# Fitting a nanobody to the helical face of a DUF3489 protein

How does a binder cover a surface that mixes nonpolar side chains with polar groups and positive charges? Burying the first is usually favorable, while the others need partners to replace the water they lose. This is the problem posed by a mostly helical site on the target, a DUF3489 domain-containing protein from Erythrobacteraceae.

Target sequence: MTTKTPKKPAAKATKTAPPRETKIGKVIALLKRKQGATLDQIVKATGWQPHTARAAMTGLKKKGYTIERKAFDGVSHYLITASARV

Starting nanobody (VHH): EVQVVESGGGLVQPGGSLRLSCAASGFPYGWDILLIGWYRQAPGNQHERVAIIFEDGITEYPDSVKGRFTISRDNAKNTGYLQMNSLKSEDTAVYYCATLLFDDDYNLEFYWGQGTQVTVSS

Backbone model:
Amino acid sequence: MTTKTPKKPAAKATKTAPPRETKIGKVIALLKRKQGATLDQIVKATGWQPHTARAAMTGLKKKGYTIERKAFDGVSHYLITASARV
Amino acid sequence: EVQVVESGGGLVQPGGSLRLSCAASGFPYGWDILLIGWYRQAPGNQHERVAIIFEDGITEYPDSVKGRFTISRDNAKNTGYLQMNSLKSEDTAVYYCATLLFDDDYNLEFYWGQGTQVTVSS
């Protein structure tokens, strides 16, 4: 008998944000700063490749975060707007 | 259980072509595959990114393969493809497919295939 562990059902309780110590939680924390974060800062904090960091931000948008891209001194920063107040 | 399976590797002469496939399965409908990527590793090197394609179809390639390799994806089949043309001996490596999945619990994980050998030799 081939035993494959099924993935748990998609049923879930309310999700507000992941714990800060996870890599996604670190990204959210960086993006919530007043200056947000550059791609390089996200990469350094997570150990991800740059394309992984960009994909993660797309994933956060799909979870309902509003992420803006702004240039500061010619360098792109990414920010979560304050609408996610709790 | 999430599985990623590569196929299409082999031995080819310089100037030849190969097409790799990467099929992802074993996750609930509605999970996001945020990107599909191909990476390669030659002996003594770290993994080198070869091609990525995002969910919206944007692609990225390093200069070493730009113009020769084309990544594509079929979202209905959860499958990525790498068309490799004008192959050179320096393209010889084990090629790995990775899919980046984002689940409903904020888990962001790469799932890697086992790798497929591509050998370009006279």

Nothing here is measured in a laboratory: all structures and effects on binding are computed. Residues are numbered sequentially along each chain, without an antibody numbering scheme. Each candidate makes substitutions in the baseline, the best nanobody so far, and is compared with it.

## CDR1, CDR2 and the target's helical face

Q: Binder L34, in CDR1, rests against target A55 and G59. What does L34Q do?

A: It brings a large predicted loss, and the baseline stays. No reliable bound structure emerges. Alanine and glycine offer no side-chain hydrogen bonds, so glutamine's amide may be buried without a partner.

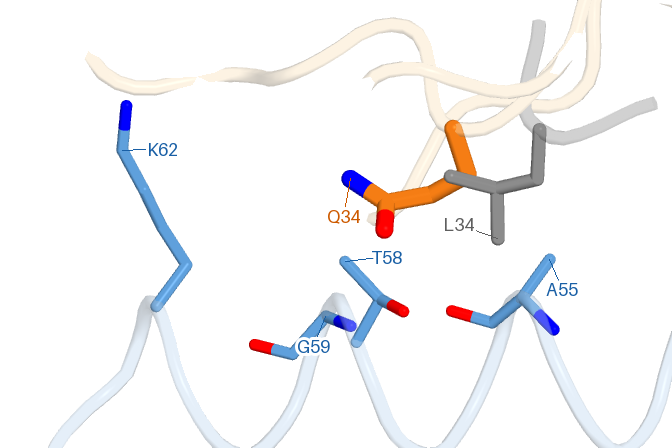
L34Q near target A55, T58, G59 and K62, with the old side chain in gray, the new one in orange and target residues in blue. In every panel, a dashed line is a polar contact in that particular model; the discussion ignores those that don't recur across predictions.

Q: Binder E60, in CDR2, forms a salt bridge with target R54, and F110, in CDR3, touches target T52. How does E60D with F110S fare?

A: The pair is expected to hurt and is dropped. Its placement on the target is uncertain. The shorter aspartate may reach the arginine poorly, and serine gives up an aromatic surface; either could be responsible.

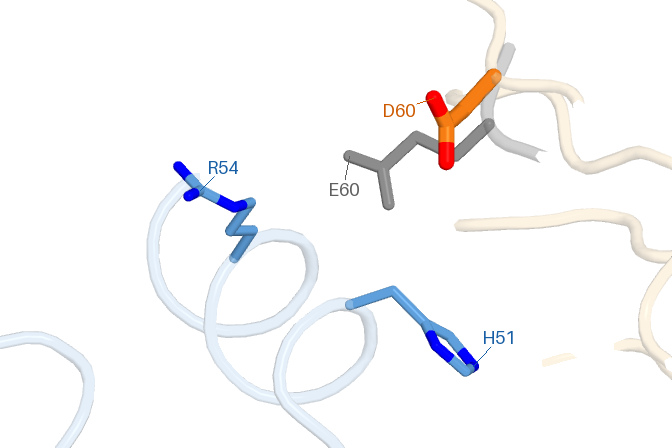
E60D beside target H51 and R54.

Q: Binder Y29, in CDR1, has no consistent target contact, while E55, in CDR2, pairs its charge with target K62. What follows from Y29S with E55L?

A: The modelled interface improves, and this candidate becomes the baseline. The nanobody shifts, with L55 lying against target T58 and K62 and S29 making no lasting contact. Covering the threonine methyl and lysine's hydrocarbon stem may be worth more than an exposed salt bridge, though Y29S could also contribute.

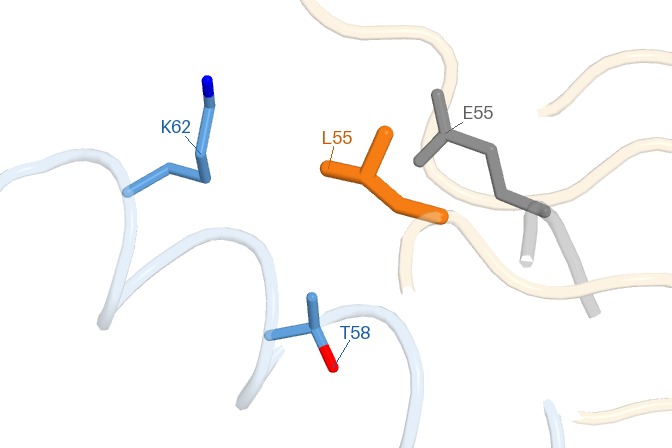
E55L with target T58 and K62.

## CDR3 and its neighbors

Q: In CDR3, binder Y106 nestles among target P18, I24, L60 and K63, and E109 has no regular partner. What is the effect of Y106W with E109A?

A: Predicted binding is about the same, so the baseline is kept. W106 adds target A17 and Y65 but leaves L60, A109 stays unengaged, and binder L55 loses target T58. These changes may simply offset one another.

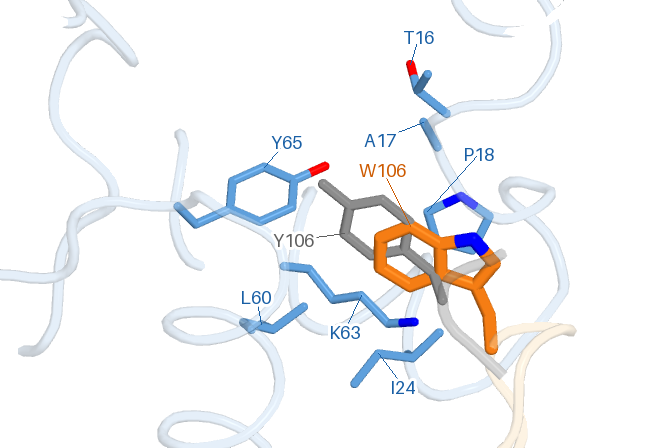
Y106W among target A17, P18, I24, L60, K63 and Y65.

Q: Also in CDR3, binder F102 covers target I24, G59 and K63, while D103 has a backbone hydrogen bond with that lysine. How does F102M with D103W compare?

A: The modelled interaction gets weaker, and neither substitution is kept. M102 retains target G59 and K63 but loses I24, and W103 only grazes target K8 and K12. Binder Y106 trades target L60 and K63 for P19, binder D105 gains a salt bridge to target K63, and binder F110 settles on target T52. The new contacts apparently do not repay the lost nonpolar packing.

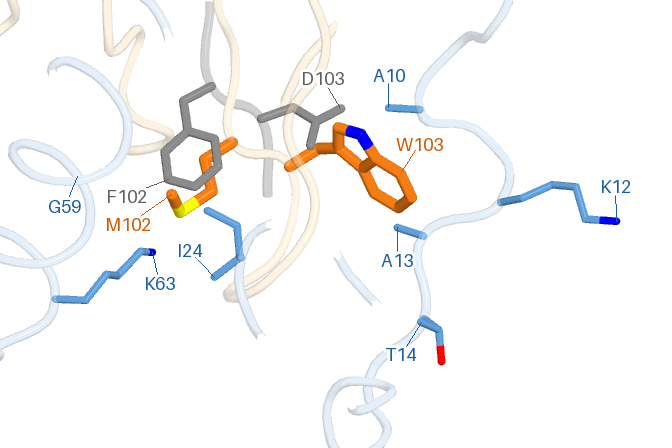
F102M and D103W with target K12, I24, G59 and K63.

Q: Binder I52, in CDR2, contacts target H51, and L108, in CDR3, sits among target I24, W48 and A56. What happens with I52T and L108W?

A: The modelled interface deteriorates sharply, leaving the baseline in place. There is no dependable structure to inspect. Threonine offers less nonpolar surface and tryptophan may crowd the leucine's niche, but this candidate cannot separate the two effects.

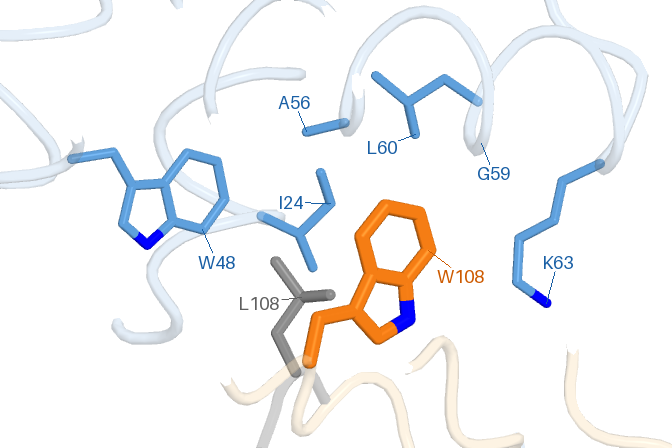
L108W near target I24, W48 and A56.

Q: Binder D105 has no persistent target contact, whereas Y106 meets target P18, I24, L60 and K63. What if D105Y and Y106D swap these CDR3 neighbors?

A: The swap is predicted to impair binding greatly and is discarded. No binding mode is well defined. A likely cost is putting a carboxylate beside nonpolar residues, with the relocated ring unable to fill the vacancy.

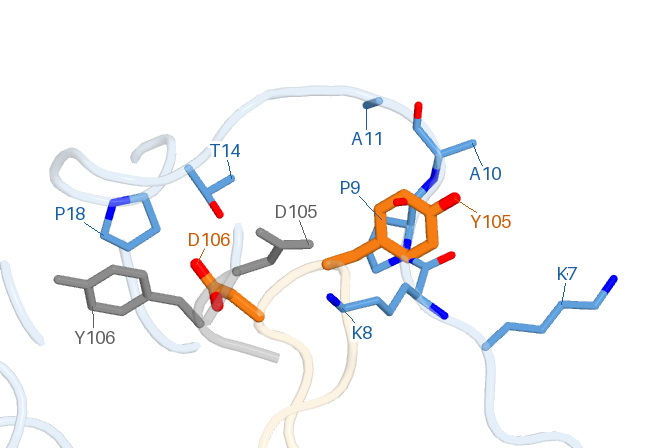
D105Y and Y106D with target K7, K8, P9, T14 and P18.

Q: Binder L34 lies on target A55 and G59, and L100, in CDR3, just brushes target T52 and A55. How do L34Y and L100Y perform together?

A: A large predicted loss results, and both leucines stay. The new contacts cannot be assigned with confidence. Small target residues let a helix approach closely, so one or both tyrosines may lack room.

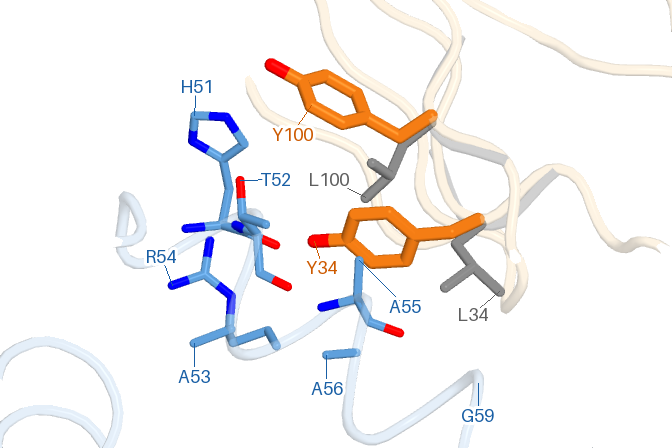
L34Y and L100Y along target T52, A55, A56 and G59.

Q: In CDR3, binder L108 touches target I24, W48 and A56, and Y111 leans on target P6. What comes of L108D with Y111E?

A: The modelled interaction gets much weaker, and the candidate is set aside. Its bound orientation is unresolved. Both substitutions replace packing surface with negative charge, and stripping water from an aspartate in a nonpolar niche is plausibly expensive.

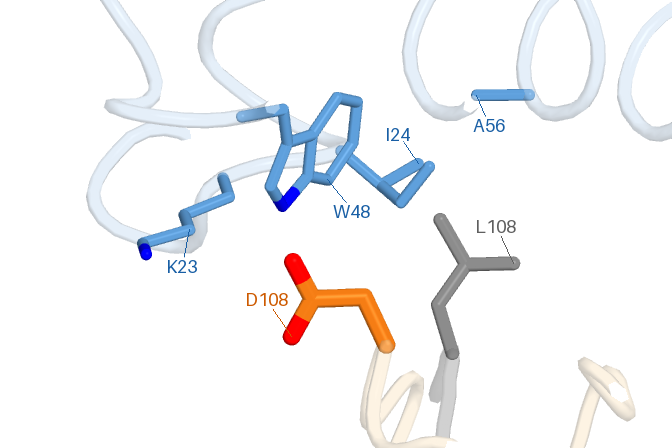
L108D beside target K23, I24, W48 and A56.

## Around target W48, H51 and R54

Q: In the baseline, binder F110 makes only glancing contact with target H51 and T52. What does F110Y change?

A: It yields a predicted gain and joins the baseline. Y110 hydrogen-bonds to target H51 and T52. Since the only chemical difference is a hydroxyl, those bonds probably explain the benefit: the ring is preserved and now carries a group suited to its polar neighbors.

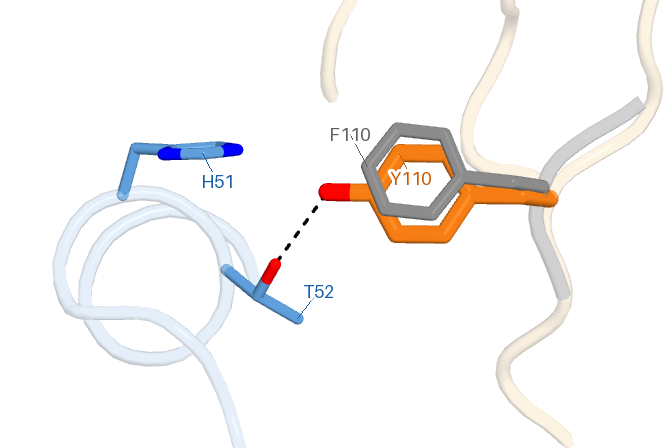
F110Y with target H51 and T52.

Q: Binder F54, in CDR2, spans target H51, R54 and A55, while L108 meets target I24, W48 and A56. How does F54L with L108F fare?

A: This combination is expected to hurt badly and is not retained. Binder L54 reaches only target R54, while F108 keeps the leucine's partners and adds target T52. Binder E60 loses its salt bridge to target R54, and binder Y110 its hydrogen bond to target H51. Altered packing at either position may pull these polar pairs out of line.

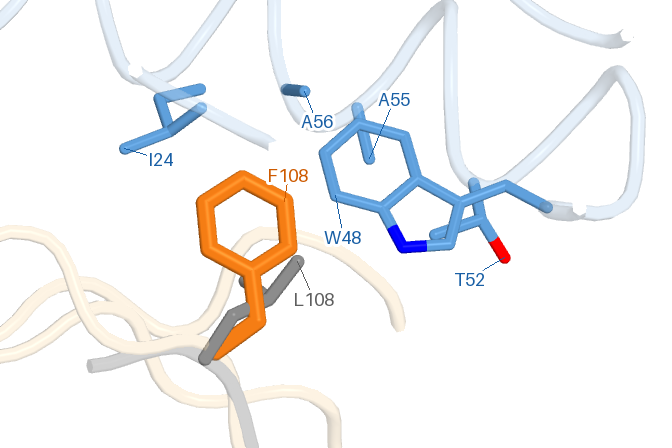
L108F among target I24, W48, T52, A55 and A56.

Q: Binder E60 pairs with target R54, and binder L108 fills the space by target I24, W48 and A56. What is the result of E60R with L108G?

A: The predicted loss is large, so the baseline stands. No trustworthy complex is obtained. Arginine would face a like charge and glycine would leave the niche empty; either or both could account for the result.

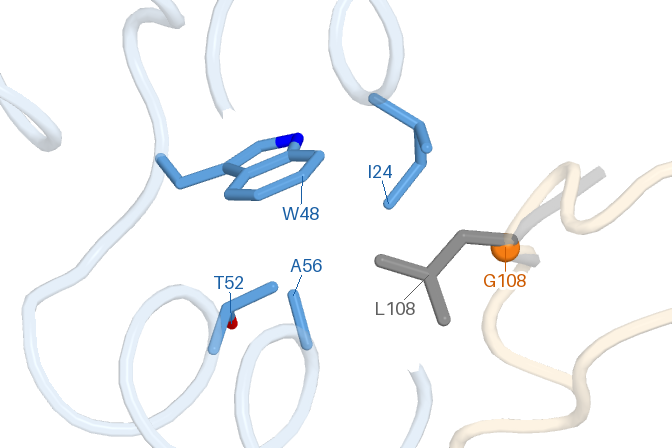
L108G near target I24, W48, T52 and A56.

Q: Binder F54 lies across target H51, R54 and A55, and binder L100 skims target T52 and A55. What do F54T and L100W do?

A: They are predicted to impair binding severely, and neither is carried forward. Where the nanobody would sit is unclear. Threonine probably cannot cover what the ring covers, and tryptophan may be too bulky beside the helix.

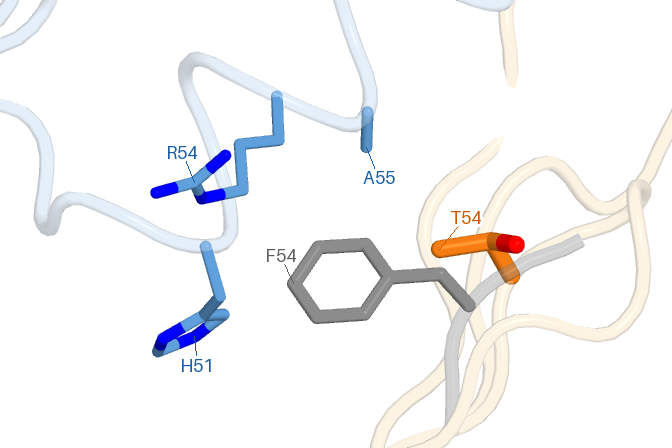
F54T with target H51, R54 and A55.

Q: Binder L108 rests on target I24, W48 and A56. What does L108W do alone?

A: The modelled interface deteriorates greatly, and leucine remains. The complex is too uncertain to show a cause, though crowding is plausible. On this baseline, tryptophan produces a large predicted loss without I52T.

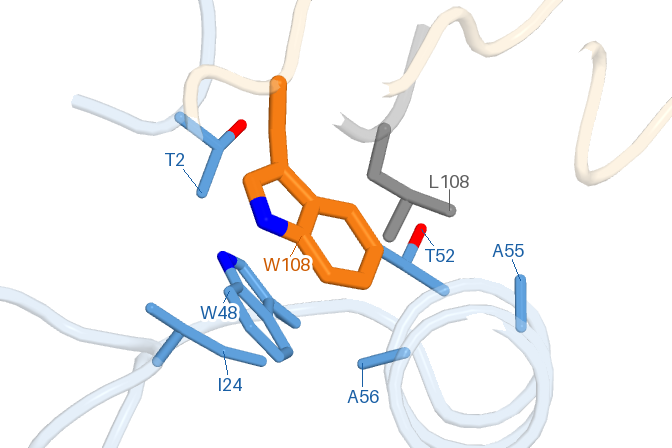
L108W among target I24, W48, T52, A55 and A56.

## Around target I24, A55 and G59

Q: In CDR1, binder S29 has no stable target contact, and L34 touches target A55 and G59. How does S29P with L34I compare?

A: The modelled interaction gets stronger, and both substitutions enter the baseline. P29 remains unengaged, and I34 keeps target A55 but not G59, so the contacts do not explain the gain. Proline may stiffen the loop, or isoleucine may fit better while staying compact and nonpolar; neither is tested alone.

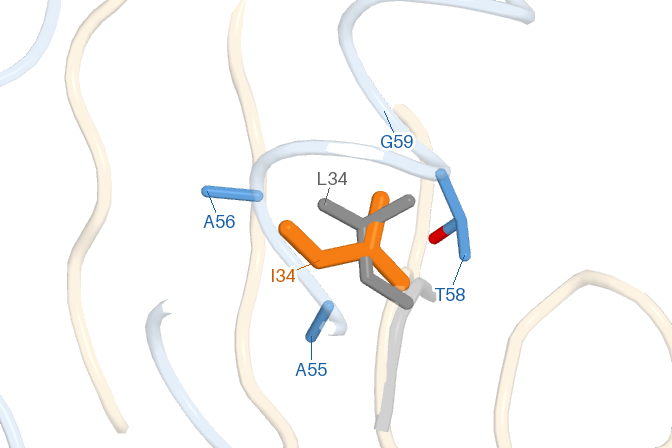
L34I beside target A55, A56, T58 and G59.

Q: Binder D56, in CDR2, lightly touches target T58, and binder F102 is set against target I24, G59, L60 and K63. What follows from D56N with F102W?

A: The pair is expected to hurt greatly and is dropped. The nanobody docks differently: W102 meets target L30, R33 and Q41, while N56 lies against target K32 and hydrogen-bonds to the backbone of target K32 and I80. The larger ring may not fit its original site, although D56N could share the responsibility.

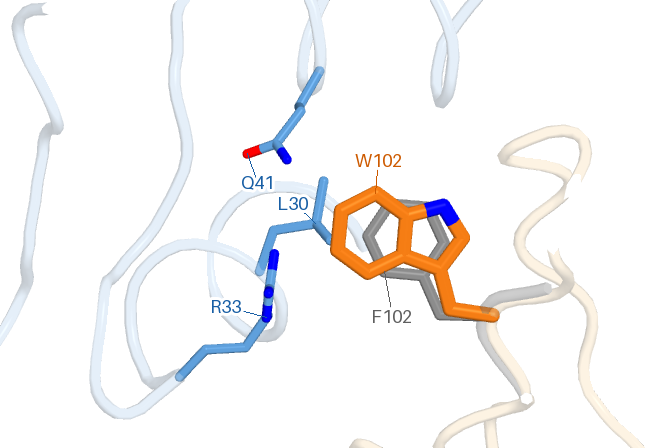
F102W with target L30, R33 and Q41.

Q: Binder L108 still contacts target I24, W48 and A56. What is the effect of L108F by itself?

A: It causes a large predicted loss, and the baseline is unchanged. F108 keeps the same partners, and binder D104 even gains a salt bridge to target K63, so the contacts give no explanation. A flat, rigid ring may fit this niche less well than branched leucine.

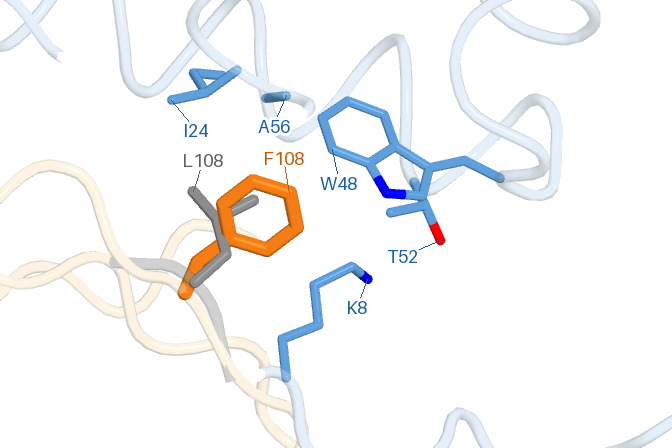
L108F near target I24, W48, T52 and A56.

## The whole interface

The best design overall: EVQVVESGGGLVQPGGSLRLSCAASGFPPGWDIILIGWYRQAPGNQHERVAIIFLDGITEYPDSVKGRFTISRDNAKNTGYLQMNSLKSEDTAVYYCATLLFDDDYNLEYYWGQGTQVTVSS

It differs from the start by Y29P, L34I, E55L and F110Y. Together these give a large predicted gain, with moderate confidence in the modelled interface.

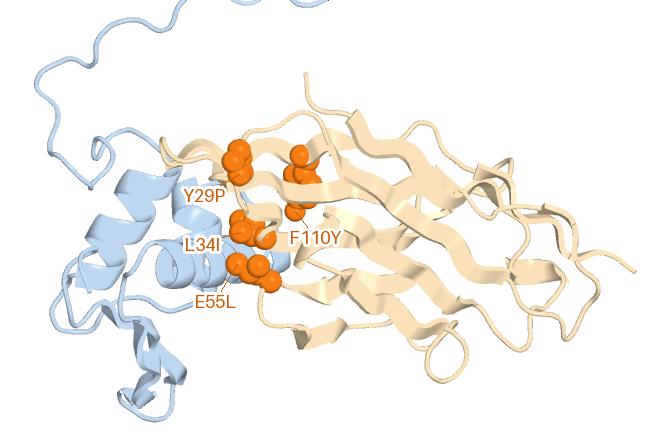
The final complex, with the target in pale blue, the binder in pale orange and side chains that differ from the start as orange spheres.

The predictions favor a closely fitted nonpolar center. In CDR3, binder F102 and Y106 cover target I24, L60 and K63, and binder L108 occupies the niche by target W48 and A56. The case for leucine at 108 is especially clear, since phenylalanine and tryptophan each bring a large predicted loss alone. Position 106 appears to accept tryptophan, at least alongside E109A. Along the helix, the favored binder has a compact aliphatic residue at 34, L35 and I52 against target H51, an aromatic ring at 54, and leucine at 55 against target T58 and K62.

Around that center, the predictions favor matched polar groups: binder Y110 with target H51 and T52, binder E60 with target R54, binder D32 with target K62, and a backbone hydrogen bond linking binder D103 to target K63. Of these, only the tyrosine's benefit is isolated.

They argue against glutamine at binder position 34 and aromatic bulk at 108. Less certainly, because the evidence comes from paired substitutions, they also disfavor large rings at 34 or 100, smaller side chains at 54, replacing E60 or F102, acids at 106 or 108, and glycine at 108.